Side-chain requirements of a minibinder against a Tat pathway signal sequence domain protein

The target is a Tat pathway signal sequence domain protein from Alphaproteobacteria.

Target sequence, possibly a single domain of the protein: MRSAAANKASAVLSTLLSVLGAGIASAEDVPKTGGVSIELSSAEARGQNCLLSFVAENMHEVDINGAVYETVLFGKNGAVALITLLDFEELPAGRPRVRQFQFTDMACDQISRILFNGVQECVTQSGNKDACMNGLSLKSRLETEMIG

Starting minibinder sequence: DYKAALKVLAEMGLMSVEKAEELFDLFMAAYPNVDPDFQFEFEAKFYKFIEENAEEIKSRFGVEKNSLKATKLAYYFYKYLKEIQKAKEEAAQ

This is the structural model for those sequences.
Amino acid sequence: MRSAAANKASAVLSTLLSVLGAGIASAEDVPKTGGVSIELSSAEARGQNCLLSFVAENMHEVDINGAVYETVLFGKNGAVALITLLDFEELPAGRPRVRQFQFTDMACDQISRILFNGVQECVTQSGNKDACMNGLSLKSRLETEMIG
Amino acid sequence: DYKAALKVLAEMGLMSVEKAEELFDLFMAAYPNVDPDFQFEFEAKFYKFIEENAEEIKSRFGVEKNSLKATKLAYYFYKYLKEIQKAKEEAAQ
Repeated sequence: MRSAAANKASAVLSTLLSVLGAGIASAEDVPKTGGVSIELSSAEARGQNCLLSFVAENMHEVDINGAVYETVLFGKNGAVALITLLDFEELPAGRPRVRQFQFTDMACDQISRILFNGVQECVTQSGNKDACMNGLSLKSRLETEMIG
Repeated sequence: DYKAALKVLAEMGLMSVEKAEELFDLFMAAYPNVDPDFQFEFEAKFYKFIEENAEEIKSRFGVEKNSLKATKLAYYFYKYLKEIQKAKEEAAQ
């Protein structure tokens, strides 16, 4: 059941070409306001399931009223285990939020990497759909990598 | 507000509201006891439903197993289940 086709992983890699492109300068002129910061904080076994806890903080100066990310979970063998949409809900400017997702029939140590592949929904008052991806910072407190 | 999650699927060009509701109803008939409080259990059961009925679902709805279309359907079908649950709770108050 975890056998997501490898061709999905290939298609995912193709969609990563629109990276920030900001990695050229080592002395970053990163916007002082930043973007959304998402940190994988914990992974807790719940029977046969895994509860992942993320801390998200919207470092833009405007509220995000809804943020849904397309995500890819990779197994230890490097294959795509699951592609899903994570609803981070509202992310008020400057306020951290804890968002939790319980993944069925998935041991926590099976998840080696989490790719934030794109944005399904990004709701702002102004209609700025780029707020959810622009300046996105991904971190992990665990061995599980967060990439985007 | 009326069938909002299914309308998003139609706006994306993935499936008409009518076809989406038909597929949702077939799924719920096959899995009538899905727990509305556990999104990824719901989605996992939907993926099993697609896999178990792969030929019929592909021919009738154009949905293949292990596809991004199936992933988006699973997500918005879960949202639709939550809309139905919320409407029932409000009617009971």

All structures and effects on binding described here are computational predictions, and none has been measured.

The first mutant combines F38N and Y75F, and in silico it matches the starting design, which remains the reference. Loop residue F38 only grazes target Q102, so little is lost when asparagine leaves it. On binder helix 4, phenylalanine lacks the hydroxyl through which Y75 hydrogen-bonds to target D87, but its ring still rests against target V68, L85 and D87. The ring thus appears to matter more than the hydroxyl.

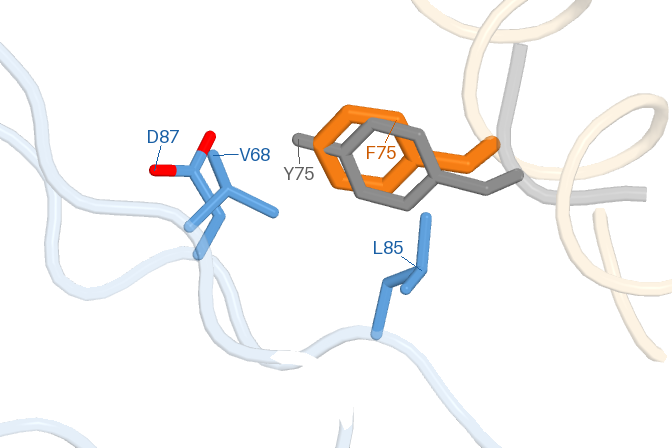
Y75F beside target V68, L85 and D87, with the old side chain in gray, the new one in orange and target residues in blue. Throughout, dashed lines are the polar contacts of just the one model drawn; only those that persist from model to model count as bonds in the text.

K48A with E51D, both on helix 3, also performs on a par with the reference and is not kept. Alanine removes a marginal contact with target D105, and neither acid at position 51 engages the target steadily. Binder Y76 settles against target E121 without evident benefit.

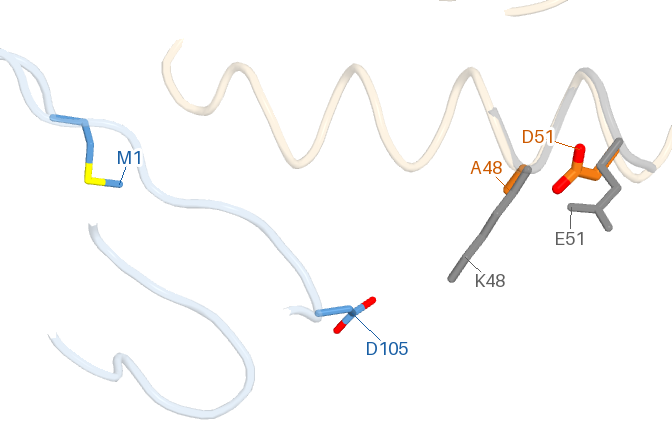
K48A and E51D, shown with target M1 and D105.

M12L, on helix 1, makes no appreciable difference to predicted binding, and the reference stands. Leucine, like methionine, only brushes target Q120. Elsewhere, binder Y76 gains contact with target E121, binder F40 loses contact with target L86, and binder T71 loses its hydrogen bond to the backbone of target I83. These changes either offset one another or carry little weight.

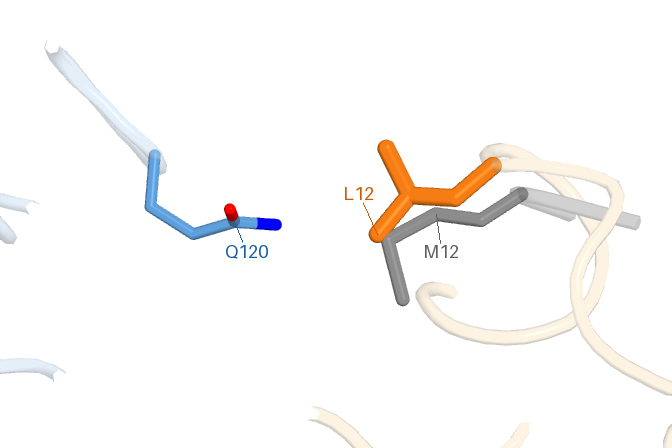
M12L beside target Q120.

The helix 3 mutation E41T leaves computed performance level and is set aside. Position 41 holds target T104 through a backbone hydrogen bond, which does not require a glutamate side chain. Threonine preserves that bond and adds another to the same residue, although the addition brings no apparent gain.

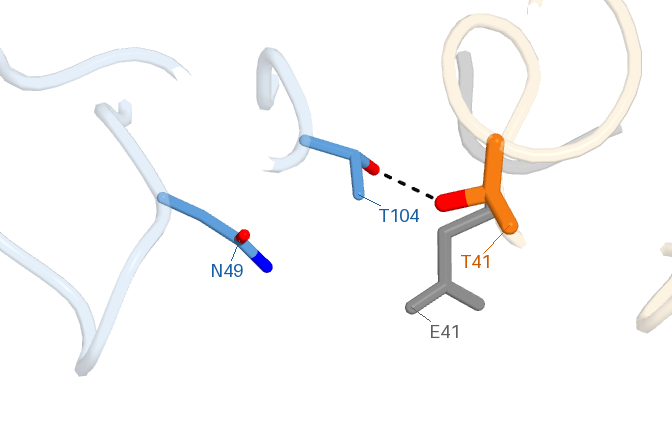
E41T with target N49 and T104.

F38Q together with A54K outperforms the reference in silico and takes its place. Glutamine touches target Q102 as lightly as phenylalanine does, and position 54 on helix 3 has no lasting target contact in either form. The visible gain lies elsewhere, in a hydrogen bond from binder Y47 to the backbone of target I83. The more polar residues may subtly alter how helix 3 sits, but the contacts do not show how, or which mutation is responsible.

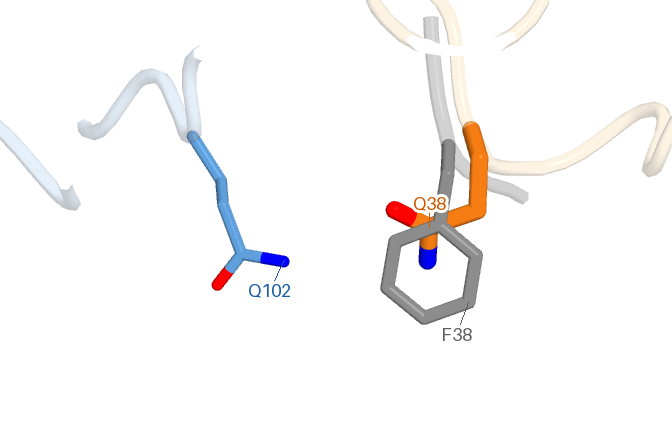
F38Q beside target Q102.

Pairing K72D with Y75F gives a mutant that greatly underperforms the new reference in silico. In the reference, binder K72 on helix 4 lies against target Q120 and hydrogen-bonds to it, while binder Y75 bonds to target D87. The mutant cannot be placed reliably on the target, so its contacts are unknown. Since Y75F is tolerated in the first mutant, suspicion falls on aspartate, which shortens the side chain and reverses its charge near the target's acidic E70 and E121.

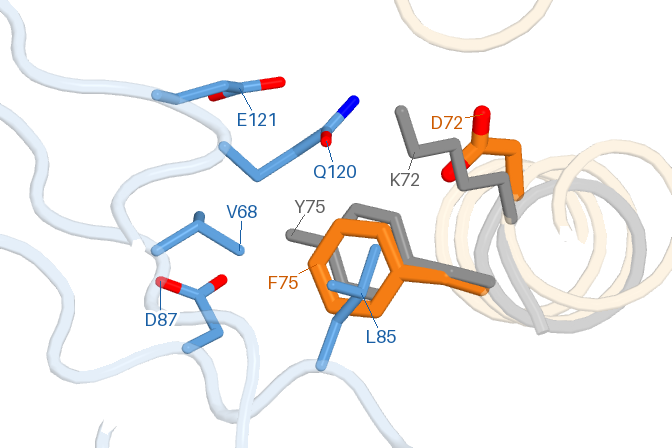
K72D and Y75F with target V68, L85, D87, Q120 and E121.

M12L with T71I likewise underperforms by a wide computed margin, and yields no dependable binding geometry. In the reference, T71 on helix 4 nestles against target I83, T84 and L85 and hydrogen-bonds to the backbone of that I83. M12L alone is neutral in the starting design, making T71I the likelier cause. Isoleucine has no hydroxyl, but M12L alone loses the same bond without penalty, so added bulk against the target strand may matter as well.

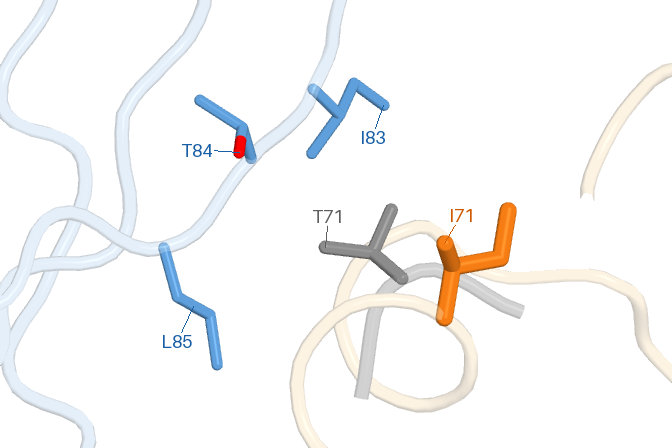
T71I, laid onto the reference pose, with target I83, T84 and L85.

The mutant carrying Q38R and E41R underperforms severely in silico. R38 leaves target Q102, and R41 retains only a glancing contact with target T104 in place of the backbone hydrogen bond. The losses spread along helix 3: binder F40 and E43 both disengage from target T84, and binder Y47 no longer bonds to target I83. Two long, positively charged side chains seem to unseat this helix, though their separate shares are unknown.

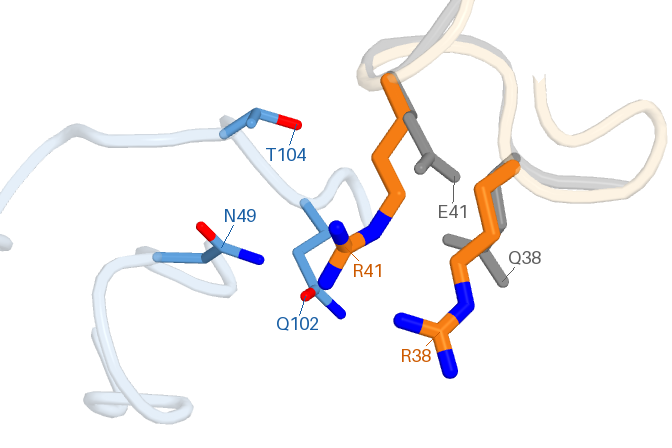
Q38R and E41R with target N49, Q102 and T104.

When M12F accompanies Y75F, the design underperforms the reference in silico. The larger F12 makes fuller contact with target Q120, and F75 lies against target V68, L85 and D87. However, the hydrogen bonds from binder position 75 to target D87 and from binder Y47 to target I83 both disappear. Extra nonpolar contact with a polar glutamine is apparently poor compensation.

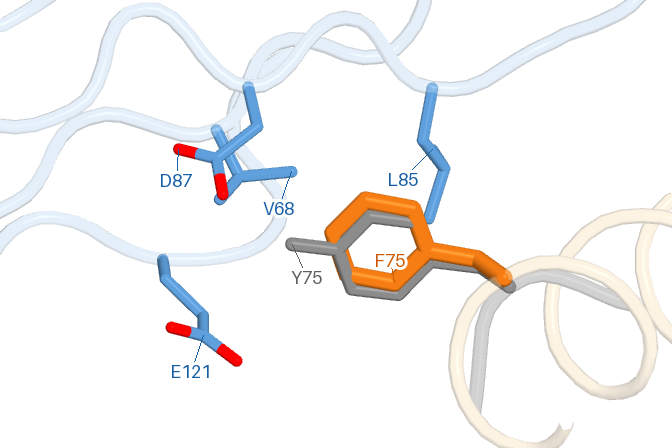
Y75F among target V68, L85, D87 and E121.

E41Q combined with Y47L also underperforms in the predictions. Glutamine keeps the backbone hydrogen bond to target T104, whereas leucine, further along helix 3, loses the bond to the backbone of target I83 and finds no other partner. This points to position 47, where a shorter hydrocarbon side chain has nothing to offer a polar backbone group, although E41Q may contribute.

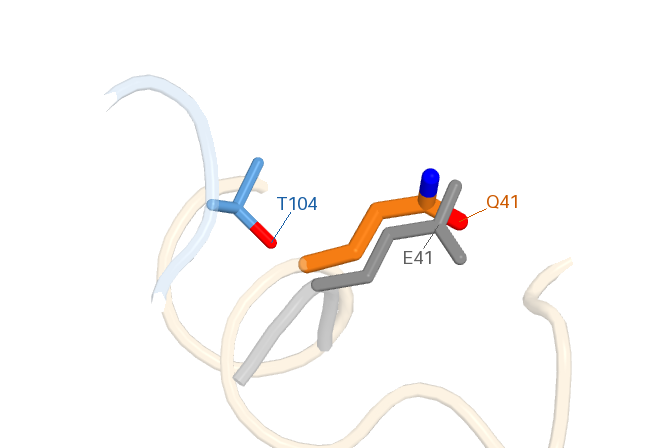
E41Q beside target T104.

With F40L and K72Q, the binder again underperforms in silico. F40 on helix 3 spans target T84, L86, F101, Q102 and F103, bridging two strands, while the smaller leucine reaches only the stretch from F101 to F103. Binder Q72 still hydrogen-bonds to target Q120 but no longer lies against it. The bonds from binder E41 to target T104 and binder Y47 to target I83 are lost too. Both mutations thin the interface, and either could account for the decline.

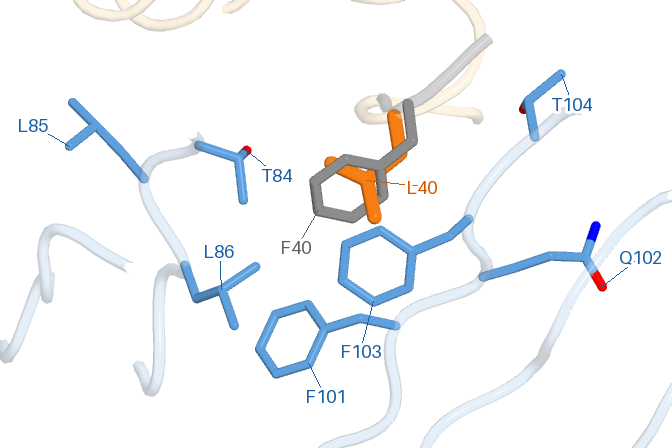
F40L with target T84, L85, L86 and F101 through T104.

E41S on its own underperforms the reference in silico. The backbone hydrogen bond to target T104 survives, but the binder shifts on the target and its Y47 loses the bond to target I83. Given that threonine is tolerated in the starting design, loss of charge is an unlikely explanation by itself. Serine, being small and a poor helix former, may support this part of helix 3 less well.

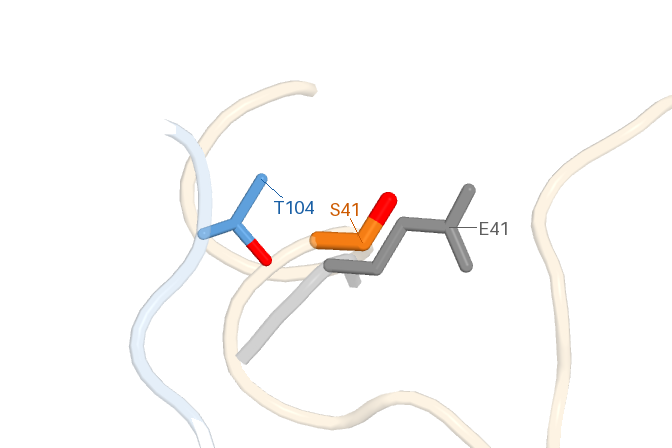
E41S beside target T104.

The single mutation Y47K outperforms the reference in silico and is carried forward. Lysine hydrogen-bonds to the backbone of target I83 just as tyrosine does, and binder T71 loses its packing contact with that residue, so the contacts alone do not explain the gain. Plausibly, a flexible chain ending in a charged donor meets a backbone carbonyl more comfortably than a rigid phenol can, whereas leucine cannot donate at all.

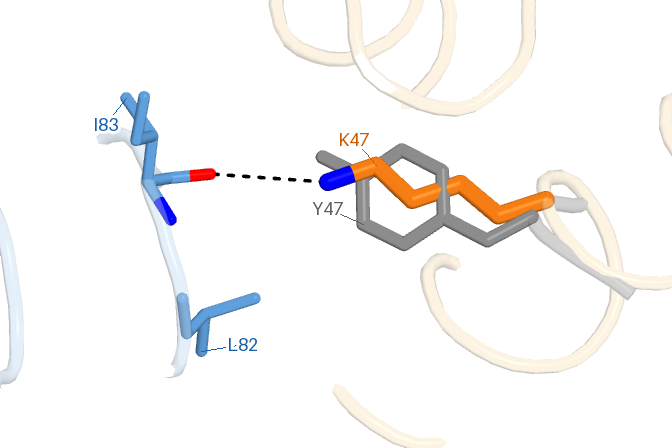
Y47K with target L82 and I83.

Against this reference, Q38R with F40I underperforms in silico. Arginine keeps the faint contact of position 38 with target Q102. Isoleucine, however, touches only target F103, where phenylalanine also covers target T84, L86 and F101. Binder E41 loses its bond to target T104 and binder Y75 its packing against target D87, while binder E43 and T71 gain contact with target T84 and I83, respectively. A compact, branched side chain seems a poor substitute for the broad ring, though Q38R may share the blame.

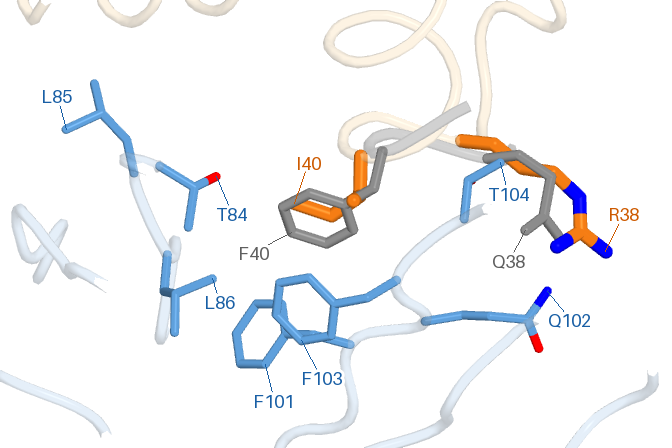
F40I and Q38R with target T84, L85, L86 and F101 through T104.

L68H and K72R, both on helix 4, together outperform the reference in silico, and this mutant becomes the new reference. Histidine largely withdraws from target E70, against which leucine rests. Arginine forms a salt bridge with that glutamate, lies against target L85 and keeps the hydrogen bond to target Q120. An acidic target residue thereby trades a hydrophobic neighbour for a complementary charge. The broad guanidinium group offers a reasonable explanation, but neither mutation is tested alone.

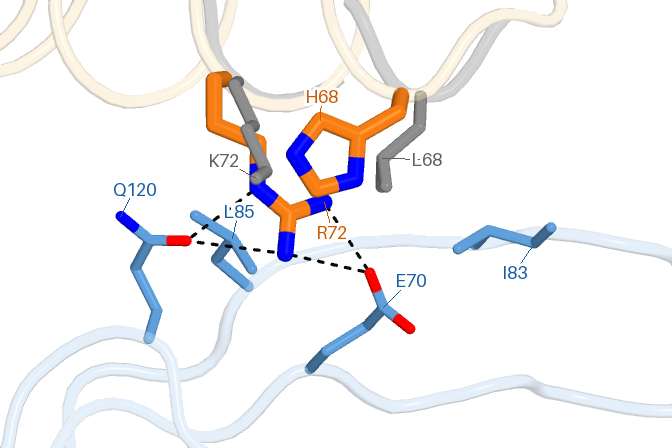
L68H and K72R with target E70, I83, L85 and Q120.

Introducing K47I and T71I makes the design underperform in silico. I47 cannot maintain the hydrogen bond to the backbone of target I83, and I71 contacts that residue instead of target T84 and L85. Binder Q39 also loses a bond that it makes to the backbone of target L85 in the reference, while binder K79 gains contact with target D87. The two effects cannot be separated, but the result agrees with earlier mutants in suggesting that this strand is poorly served by aliphatic replacements for its polar partners.

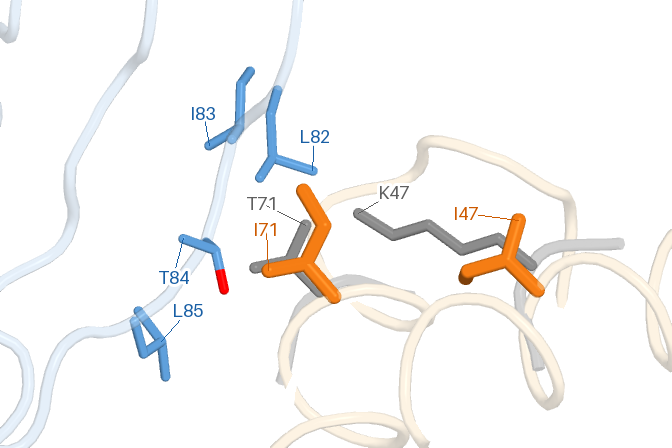
K47I and T71I with target L82, I83, T84 and L85.

F40S paired with Y75F underperforms the reference heavily in silico. F75 retains the contacts of tyrosine with target V68, L85 and D87. Serine gains hydrogen bonds to the backbone of target Q102 and T104 and to the side chain of the latter, but gives up all the ring's packing across target T84, L86 and F101 to F103. Loss of this largely hydrophobic contact is the probable cause, and new polar bonds do not appear to replace it.

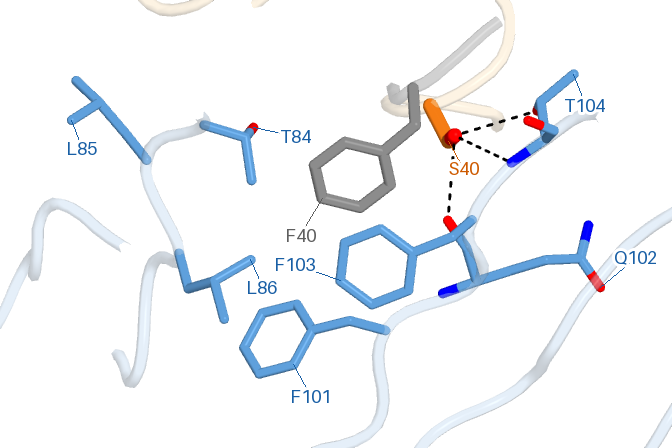
F40S with target T84, L85, L86 and F101 through T104.

The best design overall carries F38Q, Y47K, A54K, L68H and K72R. It far outperforms the starting design in silico, and its interface is predicted with confidence.

Final sequence: DYKAALKVLAEMGLMSVEKAEELFDLFMAAYPNVDPDQQFEFEAKFKKFIEENKEEIKSRFGVEKNSHKATRLAYYFYKYLKEIQKAKEEAAQ

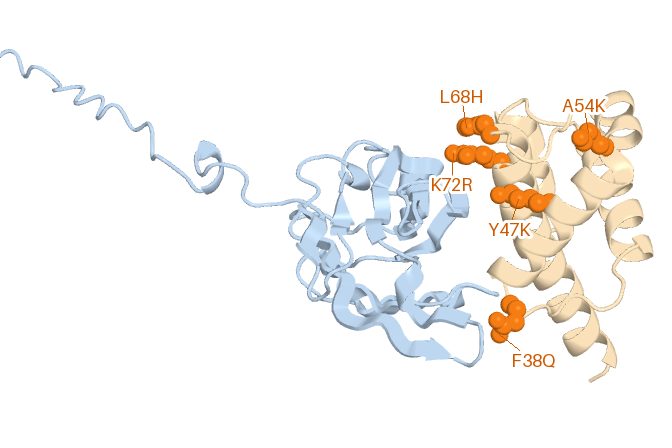
The final complex, with the target in pale blue, the binder in pale orange and side chains that differ from the start as orange spheres.

The predictions favor a binder that lays helices 3 and 4 against the target's strands, with an aromatic residue on each. Position 40 is best served by phenylalanine, covering target T84, L86 and F101 to F103. Position 75 places a ring over target V68, L85 and D87, and its hydroxyl seems secondary. Along the target backbone, the favored partners are long hydrogen-bond donors, with binder K47 reaching target I83 and binder Q39 reaching target L85. Nearby, the small binder T71 fits against target T84 and L85, and binder E43 bonds to target T84.

Around these contacts, the predictions favor polar and charge complementarity. Binder R72 pairs with target E70 and Q120, binder K79 with target D87, binder Y76 with target Q120 and E121, and binder Q38 with target Q102, although positions 39, 43, 76 and 79 are never varied. At binder position 41, glutamate or threonine supports the backbone bond to target T104. The changes to avoid, judged mostly from paired mutations, are a smaller side chain at 40, serine or arginine at 41, an aliphatic residue at 47 or 71, and a negative charge at 72.